# A nanobody against a Bradyrhizobium DUF1488 domain-containing protein

Target, the DUF1488 domain-containing protein: MALEQACFTSFEYDRMIVRFSMRDGAKVIPCAISTSAMDELEGAGRAASSEREAQFMRLRARVEARAAVKYMAGEFEGVPAGIILRSIDFRKPK

Starting nanobody, numbered sequentially along the chain: QVQLQESGGGLVQPGGSLRLSCAASGRTSDLQYASWFRQAPGKEREFVATAIRDDGSTFYADSVQGRFTVSRDNAKNTVYLQMNSLKPEDTAVYYCAISRGFFKLSGRTYWGQGTQVTVSS

Here is the predicted structure of the unmutated complex.
């Protein structure tokens, strides 16, 4: 397993997600995180759309670690198949 | 140059507990990820847990979630793995790893030599 650092791709306003990618060797892993998940992680309310890349960069280590754990567990979803992170992915299990 | 030494492994009965330590020598201030991996005989090394330096966030493999706790003492340059409710399937050599990226980012990950954990009745 040779996952590489998460790399910001885009903010998609219509879907309220930030897209990013990771690599496992030569394989590019498409990933997304909801803006609600990022806002909840920071705890400062809803970030402006223009701030979503900066917000992602502040959260990068936590986001990439959670995405990597889902990747290693084979928890793929979406088309194309990739890793999708939502608020539930960062809440403590009960 | 970072060197890692694991300790705390041993033989324990199912349901028991162990605490692993990983002492680092050298500068680790720019190494975000402190992780534990394990390898059972004949199997690939698998991820167990990781702790992030900057915010203290932790993440676990599903197989250990709720039973294992990773922590990091930056002042002592030491990483811990508290293992509770141990099962025979947890038997493995446990490796500490410290890295800048999660896995092979930039090609530098520091590994310990491993400590054996055996869970057997």
């Amino acid at each position: 397993m040779a996952l590489e650092q998460a790399c910001f791709t885009s903010f998609e306003y219509d879907r309220m997600i930030v897209r990013f990618s990771m690599r496992d060797g030569a394989k590019v892993i498409p990933c997304a995180i909801s803006t609600s998940a990022m806002d909840e992680l920071e705890g400062a309310g809803r970030a402006a759309s223009s701030e979503r890349e900066a917000q992602f960069m502040r959260l990068r280590a936590r986001v990439e670690a959670r995405a990597a754990v889902k990747y290693m567990a084979g928890e793929f979803e979406g088309v194309p198949a990739g890793i999708i992170l939502r608020s539930i992915d960062f809440r403590k299990p009960k | 140059q970072v060197q890692l030494q694991e300790s705390g492994g041993g033989l324990v009965q199912p349901g028991g507990s162990l605490r692993l330590s990983c002492a680092a020598s050298g500068r680790t201030s720019d190494l975000q990820y402190a992780s534990w991996f394990r390898q059972a005989p004949g199997k690939e090394r698998e991820f167990v847990a990781t702790a992030i330096r900057d915010d203290g966030s932790t993440f676990y493999a599903d197989s250990v979630q709720g039973r294992f706790t990773v922590s990091r003492d930056n002042a002592k340059n030491t990483v811990y793995l508290q293992m509770n409710s141990l099962k025979p399937e947890d038997t493995a050599v446990y490796y500490c790893a410290i890295s800048r990226g999660f896995f092979k980012l930039s090609g530098r990950t520091y590994w310990g030599q491993g400590t054996q954990v055996t869970v057997s009745s």

All structures and binding effects described here came from computer predictions of the complex, not from measurements.

## CDR2 and CDR3 at the helical face

The first variant put leucine in place of Ile52 in the nanobody's CDR2, and predicted affinity increased. Both side chains rested against the target's helical Ala61 and Arg62, so the contacts at this position did not explain the gain. Leucine branches farther from the backbone, which may have let it sit more comfortably. This variant became the parent, the design on which further swaps were made.

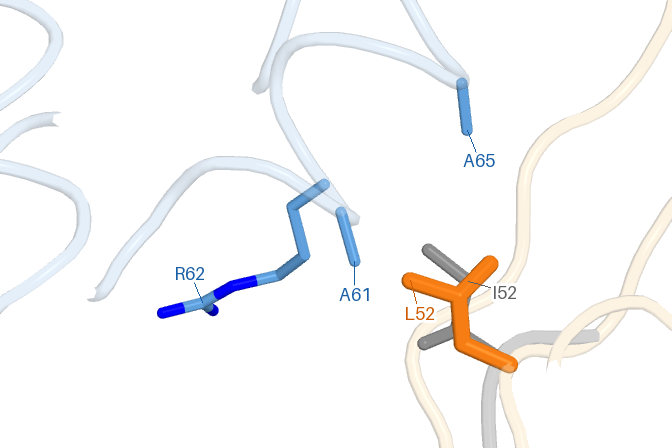
Leucine in place of Ile52 beside target Ala61, Arg62 and Ala65, with the old side chain gray, the new one orange and the target's residues blue. Each close-up shows one of several predicted models, with close polar atoms joined by dashes; the discussion ignores those that don't recur across predictions.

Next came phenylalanine in place of Leu52, along with three CDR3 swaps: tyrosine for Phe102, methionine for Leu105 and alanine for Gly107. The result was a large predicted loss. In the parent, Phe102 lay against the target's Ala68 and Met72, Leu105 grazed its Ala2 and Leu3, and Gly107 made no lasting contact. The variant could not be placed reliably on the target, and no single swap could be blamed.

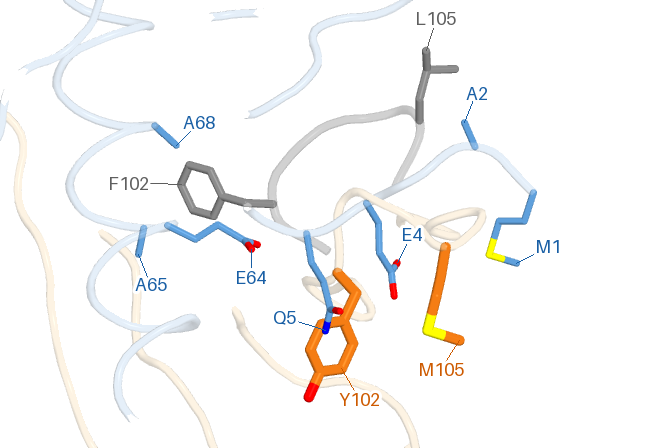
Tyrosine for Phe102 and methionine for Leu105, overlaid on the parent's pose near target Ala2, Gln5, Glu64 and Ala68.

With isoleucine in place of Phe103 in CDR3, the design ranked worse. The parent's ring reached the target's Met22 on a strand as well as its helical Ala68 and Tyr71, whereas isoleucine only brushed Met72. The nanobody's Phe59 also lost touch with target Arg62. In this version of the loop, the smaller side chain apparently failed to settle where the ring had been.

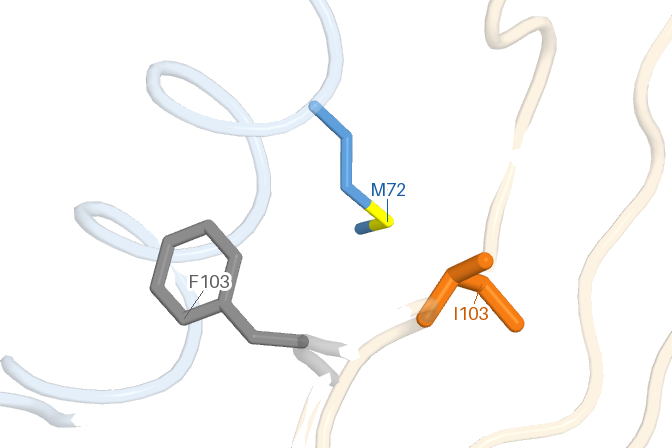
Isoleucine for Phe103 near target Met72, with the parent overlaid on the new pose.

Histidine in place of Arg100, also in CDR3, left predicted affinity essentially unchanged. Arginine had no consistent partner, and histidine just skimmed the target's Gln5, so little was given up or added. The parent kept its arginine.

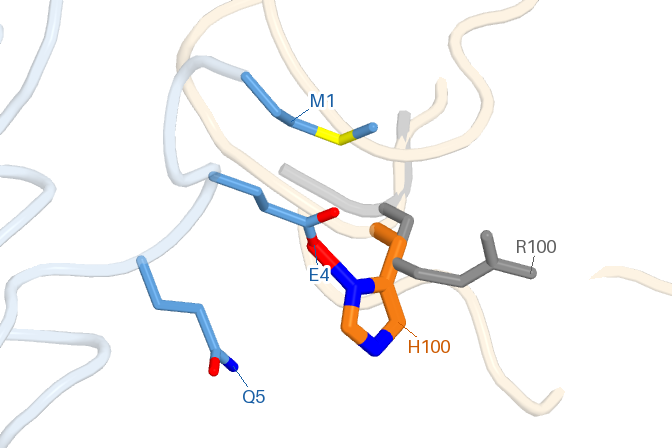
Histidine for Arg100 near target Met1, Glu4 and Gln5.

## Around the target's Arg62 and Glu64

A variant with tyrosine in place of Phe59 in CDR2 was expected to be a weaker binder. Phenylalanine lay across the target's Arg62, Ala65 and Arg66, where a ring can cover an alanine methyl and the nonpolar stems of arginines. Tyrosine left the binding position uncertain, perhaps because its hydroxyl needed room or a polar partner that this spot did not offer.

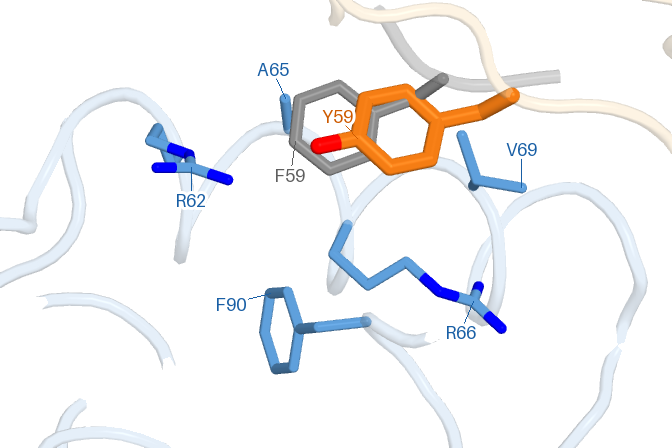
Tyrosine for Phe59 among target Arg62, Ala65, Arg66, Val69 and Phe90.

Putting glutamine in place of Tyr33 in CDR1 sharply decreased predicted affinity. Tyrosine both hydrogen-bonded to the target's Glu64 and pressed against it, while the variant yielded no dependable complex. Glutamine can donate a hydrogen bond too, but it probably lacked the reach and flat surface to do both jobs.

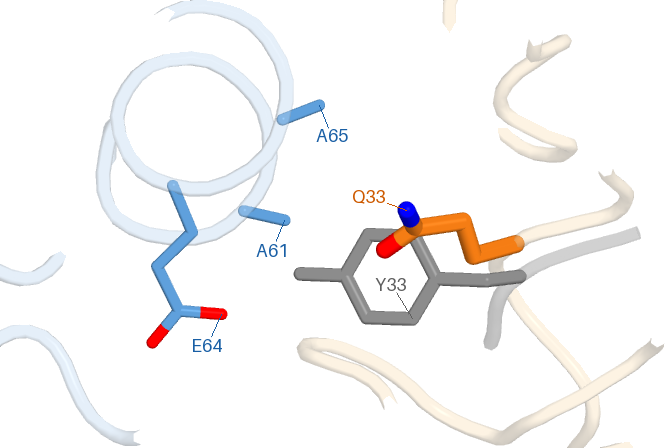
Glutamine for Tyr33 beside target Ala61, Glu64 and Ala65.

Aspartate in place of Phe59 ranked far worse than the parent. A negative charge near the target's Arg62 and Arg66 might look attractive, but the swap removed the ring that covered them and Ala65, and no clear binding arrangement emerged. The site seemed to value nonpolar surface over a complementary charge.

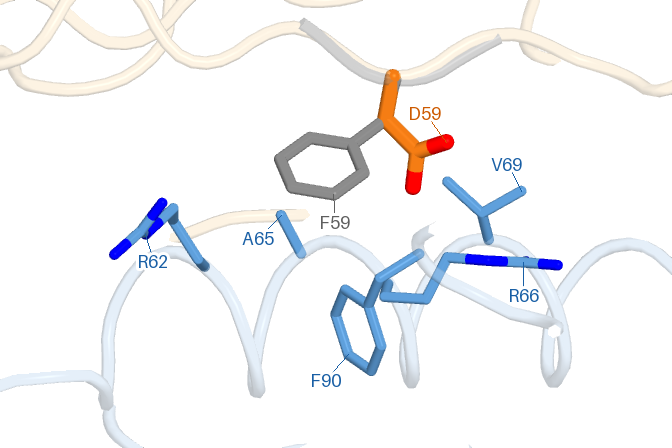
Aspartate for Phe59, overlaid on the parent's pose near target Arg62, Ala65 and Arg66.

Leucine in place of Ser57 in CDR2 brought a large predicted loss. The small serine sat directly against the target's Arg62, and with leucine the nanobody's placement became unreliable. A bulkier group may have crowded an arginine already surrounded by CDR2 side chains.

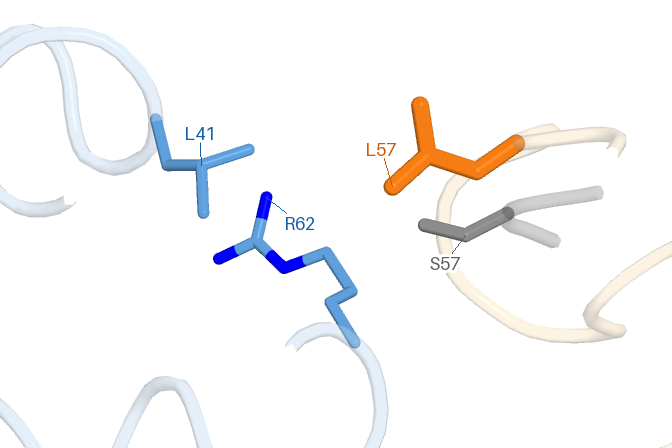
Leucine for Ser57 near target Leu41 and Arg62.

## The CDR3 loop

One variant changed four CDR3 residues together: histidine in place of Arg100, leucine in place of Phe102, isoleucine in place of Phe103 and glycine in place of Lys104. It was expected to be a much stronger binder, and it became the new parent.

His100 now leaned on the target's Leu3, while Leu102 preserved the contacts with its Ala68 and Met72. Ile103 met target Met22, Ala68 and Tyr71, as the ring had, and reached Asp24 too. Gly104 lightly touched that same Asp24, where lysine had made no stable contact.

On their own, His100 had been neutral and Ile103 a predicted loss, so their surroundings evidently mattered. Smaller side chains and a flexible glycine may have let the loop fit more closely, but this variant could not apportion the credit.

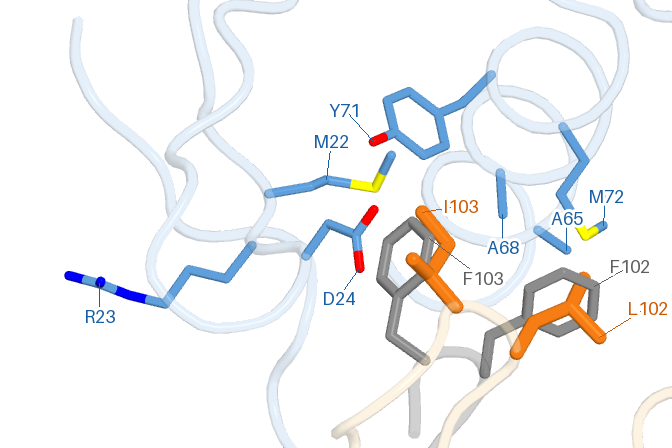
Isoleucine for Phe103 and leucine for Phe102 near target Met22, Asp24, Ala68, Tyr71 and Met72.

## CDR1 and CDR3 along the helical face

With methionine in place of Tyr33, predicted affinity fell steeply. Tyrosine had hydrogen-bonded to the target's Glu64 and rested on Glu64 and Ala65. Methionine instead lay against its Val69 and Met72, and the whole nanobody shifted.

The nanobody's Phe47 picked up target Ala73, and its Thr50 and Phe59 picked up Val69. Meanwhile Leu52 left target Ala61 and Arg62, and Asp55 no longer lay against Arg62. The new contacts did not compensate, suggesting that the tyrosine helped hold the nanobody in register.

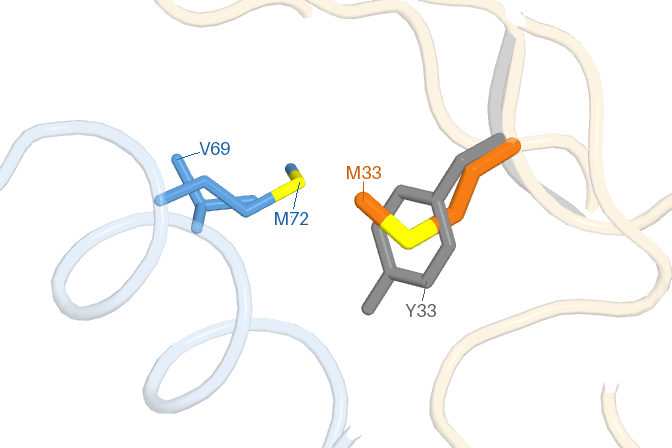
Methionine for Tyr33 near target Val69 and Met72, with the parent overlaid on the new pose.

The variant with leucine in place of Tyr33 was expected to be a far weaker binder. Leucine had no hydroxyl to offer the target's Glu64, and the complex was poorly defined. As with methionine, hydrophobic bulk alone did not seem to substitute for tyrosine.

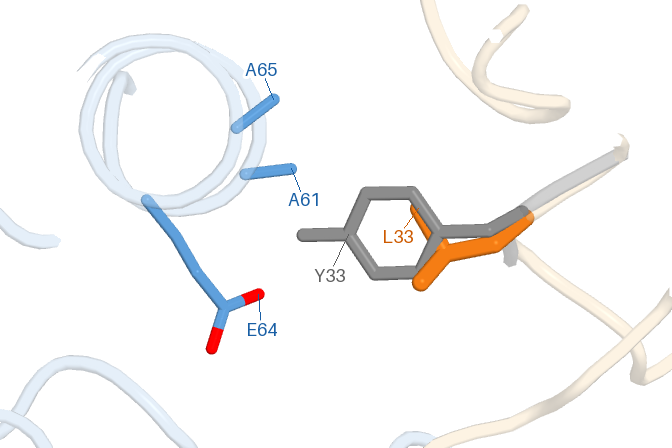
Leucine for Tyr33, overlaid on the parent's pose near target Ala61, Glu64 and Ala65.

Restoring phenylalanine in place of Leu102 produced a large predicted loss. The ring still touched the target's Ala68 and Met72, and the residue added a backbone hydrogen bond with target Glu64. The nanobody's Gln32 also gained contact with target Ala61, and Tyr33 hydrogen-bonded to that alanine's backbone.

However, Leu52 came away from target Ala65, and Ile103 from target Met22. The larger ring may have pushed these residues out of their nonpolar contacts. This single swap showed that leucine mattered to the prediction in the remodelled loop, and that extra hydrogen bonds did not guarantee a better ranking.

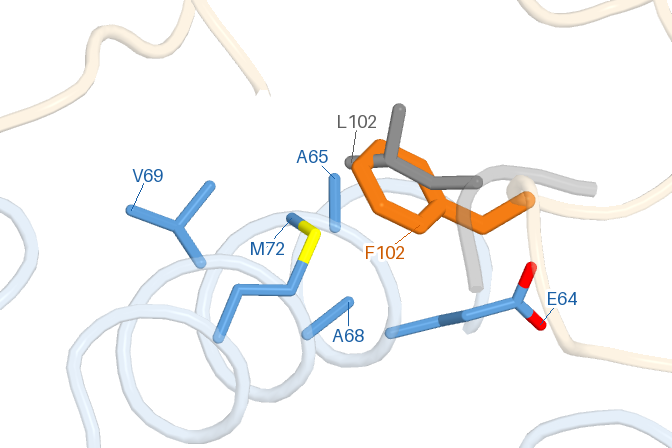
Phenylalanine for Leu102 among target Glu64, Ala65, Ala68, Val69 and Met72.

Another variant combined aspartate in place of Tyr33, glutamate in place of Leu52, serine in place of Asp55 and alanine in place of Gly107. It ranked far worse, with no convincing position on the target. The swaps removed Tyr33's hydrogen bond, Leu52's nonpolar contacts and CDR2 Asp55's salt bridge to target Arg62, while Gly107 had no regular contact to lose. New acids near the target's Glu64 may also have been repelled, though the effects could not be separated.

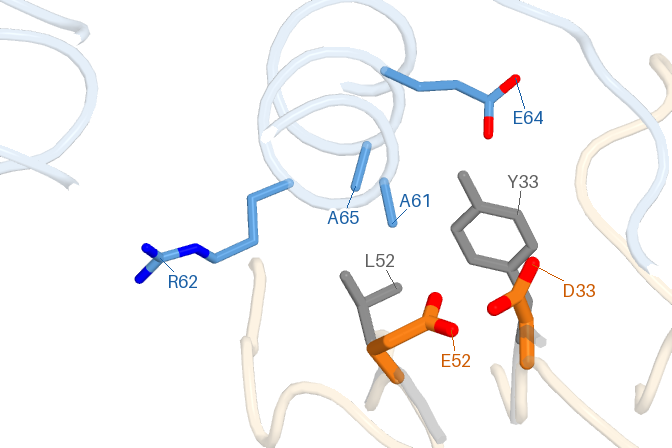
Glutamate for Leu52 and aspartate for Tyr33, overlaid on the parent's pose near target Ala61, Arg62, Glu64 and Ala65.

Histidine in place of Ile103 greatly decreased predicted affinity. Isoleucine had nestled among the target's Met22, Asp24, Ala68 and Tyr71, but histidine gave no trustworthy model of binding. Both isoleucine and phenylalanine had occupied this mostly nonpolar site, so the polarity of histidine's ring was a plausible cause.

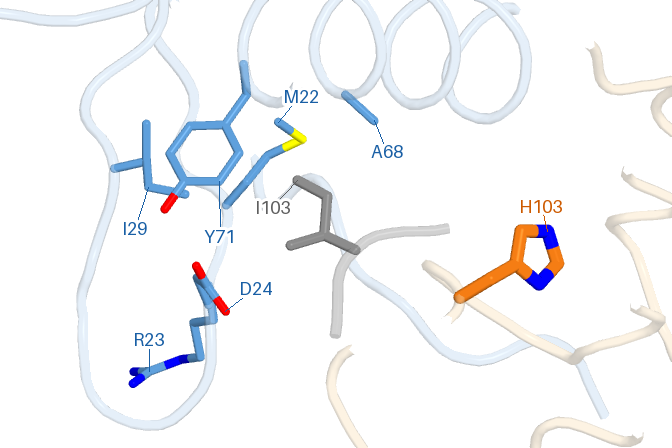
Histidine for Ile103, overlaid on the parent's pose near target Met22, Asp24, Ala68 and Tyr71.

## CDR2 and the neighbouring loops

Phenylalanine in place of Tyr33 was tried alongside three CDR2 swaps: asparagine for Asp54, methionine for Ser57 and tryptophan for Phe59. Together they gave a large predicted loss, and the nanobody's position was unresolved. Asp54 had only grazed target Ala61, but the other swaps deleted the hydroxyl facing target Glu64 and added bulk beside target Arg62. Any of these could have contributed, so the variant did not test the hydroxyl alone.

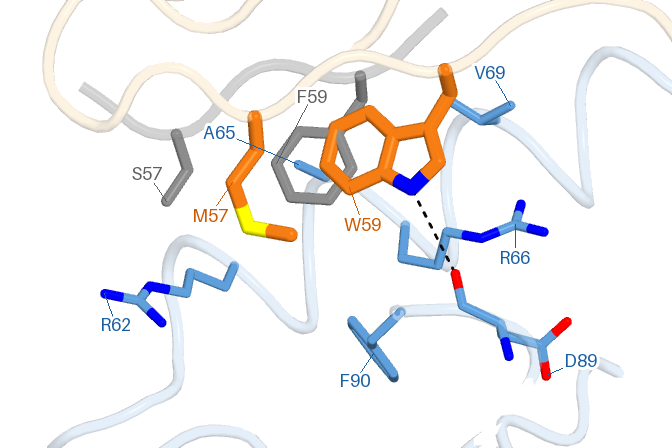
Tryptophan for Phe59 and methionine for Ser57 near target Arg62, Ala65, Arg66 and Phe90.

With methionine alone in place of Asp55, the design ranked far worse. Aspartate lay against the target's Arg62 and formed a salt bridge with it. Methionine could not pair with that charge, and no reliable complex was predicted, which pointed to the salt bridge as an important anchor.

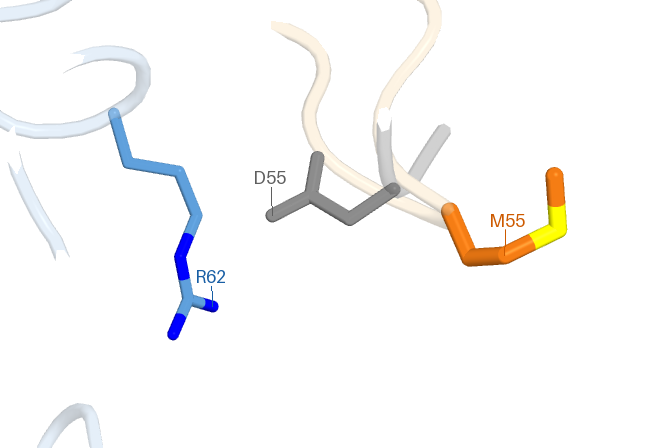
Methionine for Asp55, overlaid on the parent's pose beside target Arg62.

A variant with isoleucine in place of Asp30 in CDR1, arginine in place of Leu52, and lysine for Gly101 and glutamine for Ser106 in CDR3 was expected to be a much weaker binder. Its placement was again uncertain. Asp30 and Gly101 had no persistent partners, but Leu52 had covered target Ala61, Arg62 and Ala65, and Ser106 had hydrogen-bonded to target Gln5. Setting a positive charge beside Arg62 was one possible problem, though it was not isolated.

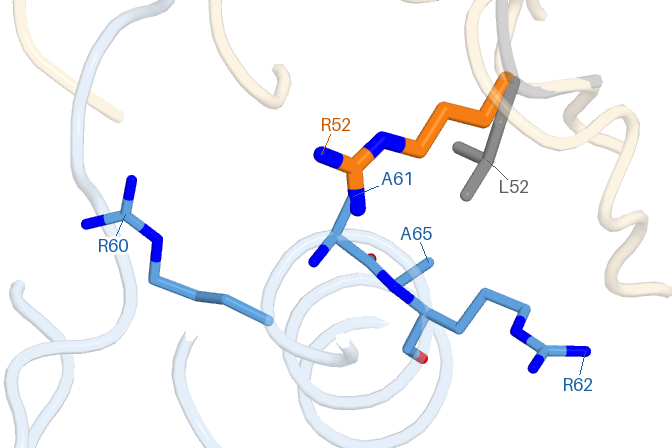
Arginine for Leu52, overlaid on the parent's pose near target Arg60, Ala61, Arg62 and Ala65.

## The whole interface

The best design carried Leu52, His100, Leu102, Ile103 and Gly104. It ranked far better than the starting nanobody, although its predicted interface was only moderately confident.

Final sequence: QVQLQESGGGLVQPGGSLRLSCAASGRTSDLQYASWFRQAPGKEREFVATALRDDGSTFYADSVQGRFTVSRDNAKNTVYLQMNSLKPEDTAVYYCAISHGLIGLSGRTYWGQGTQVTVSS

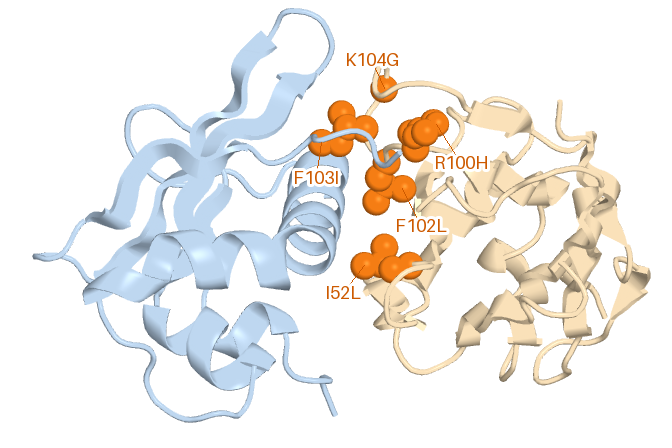
The final complex, with the target pale blue, the nanobody pale orange and the side chains that differed from the start shown as orange spheres.

## What this target wants

The predictions favored a close fit around the target's Arg62: leucine at nanobody position 52, negatively charged aspartate at 55, a small serine at 57 and phenylalanine at 59. They also favored tyrosine at 33, whose ring and hydroxyl engaged target Glu64.

In CDR3, they preferred leucine at 102 against target Ala68 and Met72, and isoleucine at 103 by target Met22 and Tyr71. That isoleucine was favored only in the loop that also held His100, Leu102 and Gly104. Ser106's hydrogen bond to target Gln5 and framework Phe47's contacts with target Val69 and Met72 were present, but neither was tested alone.

The swaps to avoid, by these predictions, were those that replaced Tyr33, removed the charge at 55, added bulk at 57, put polar groups at 59 or 103, or returned a ring to 102 in the remodelled loop.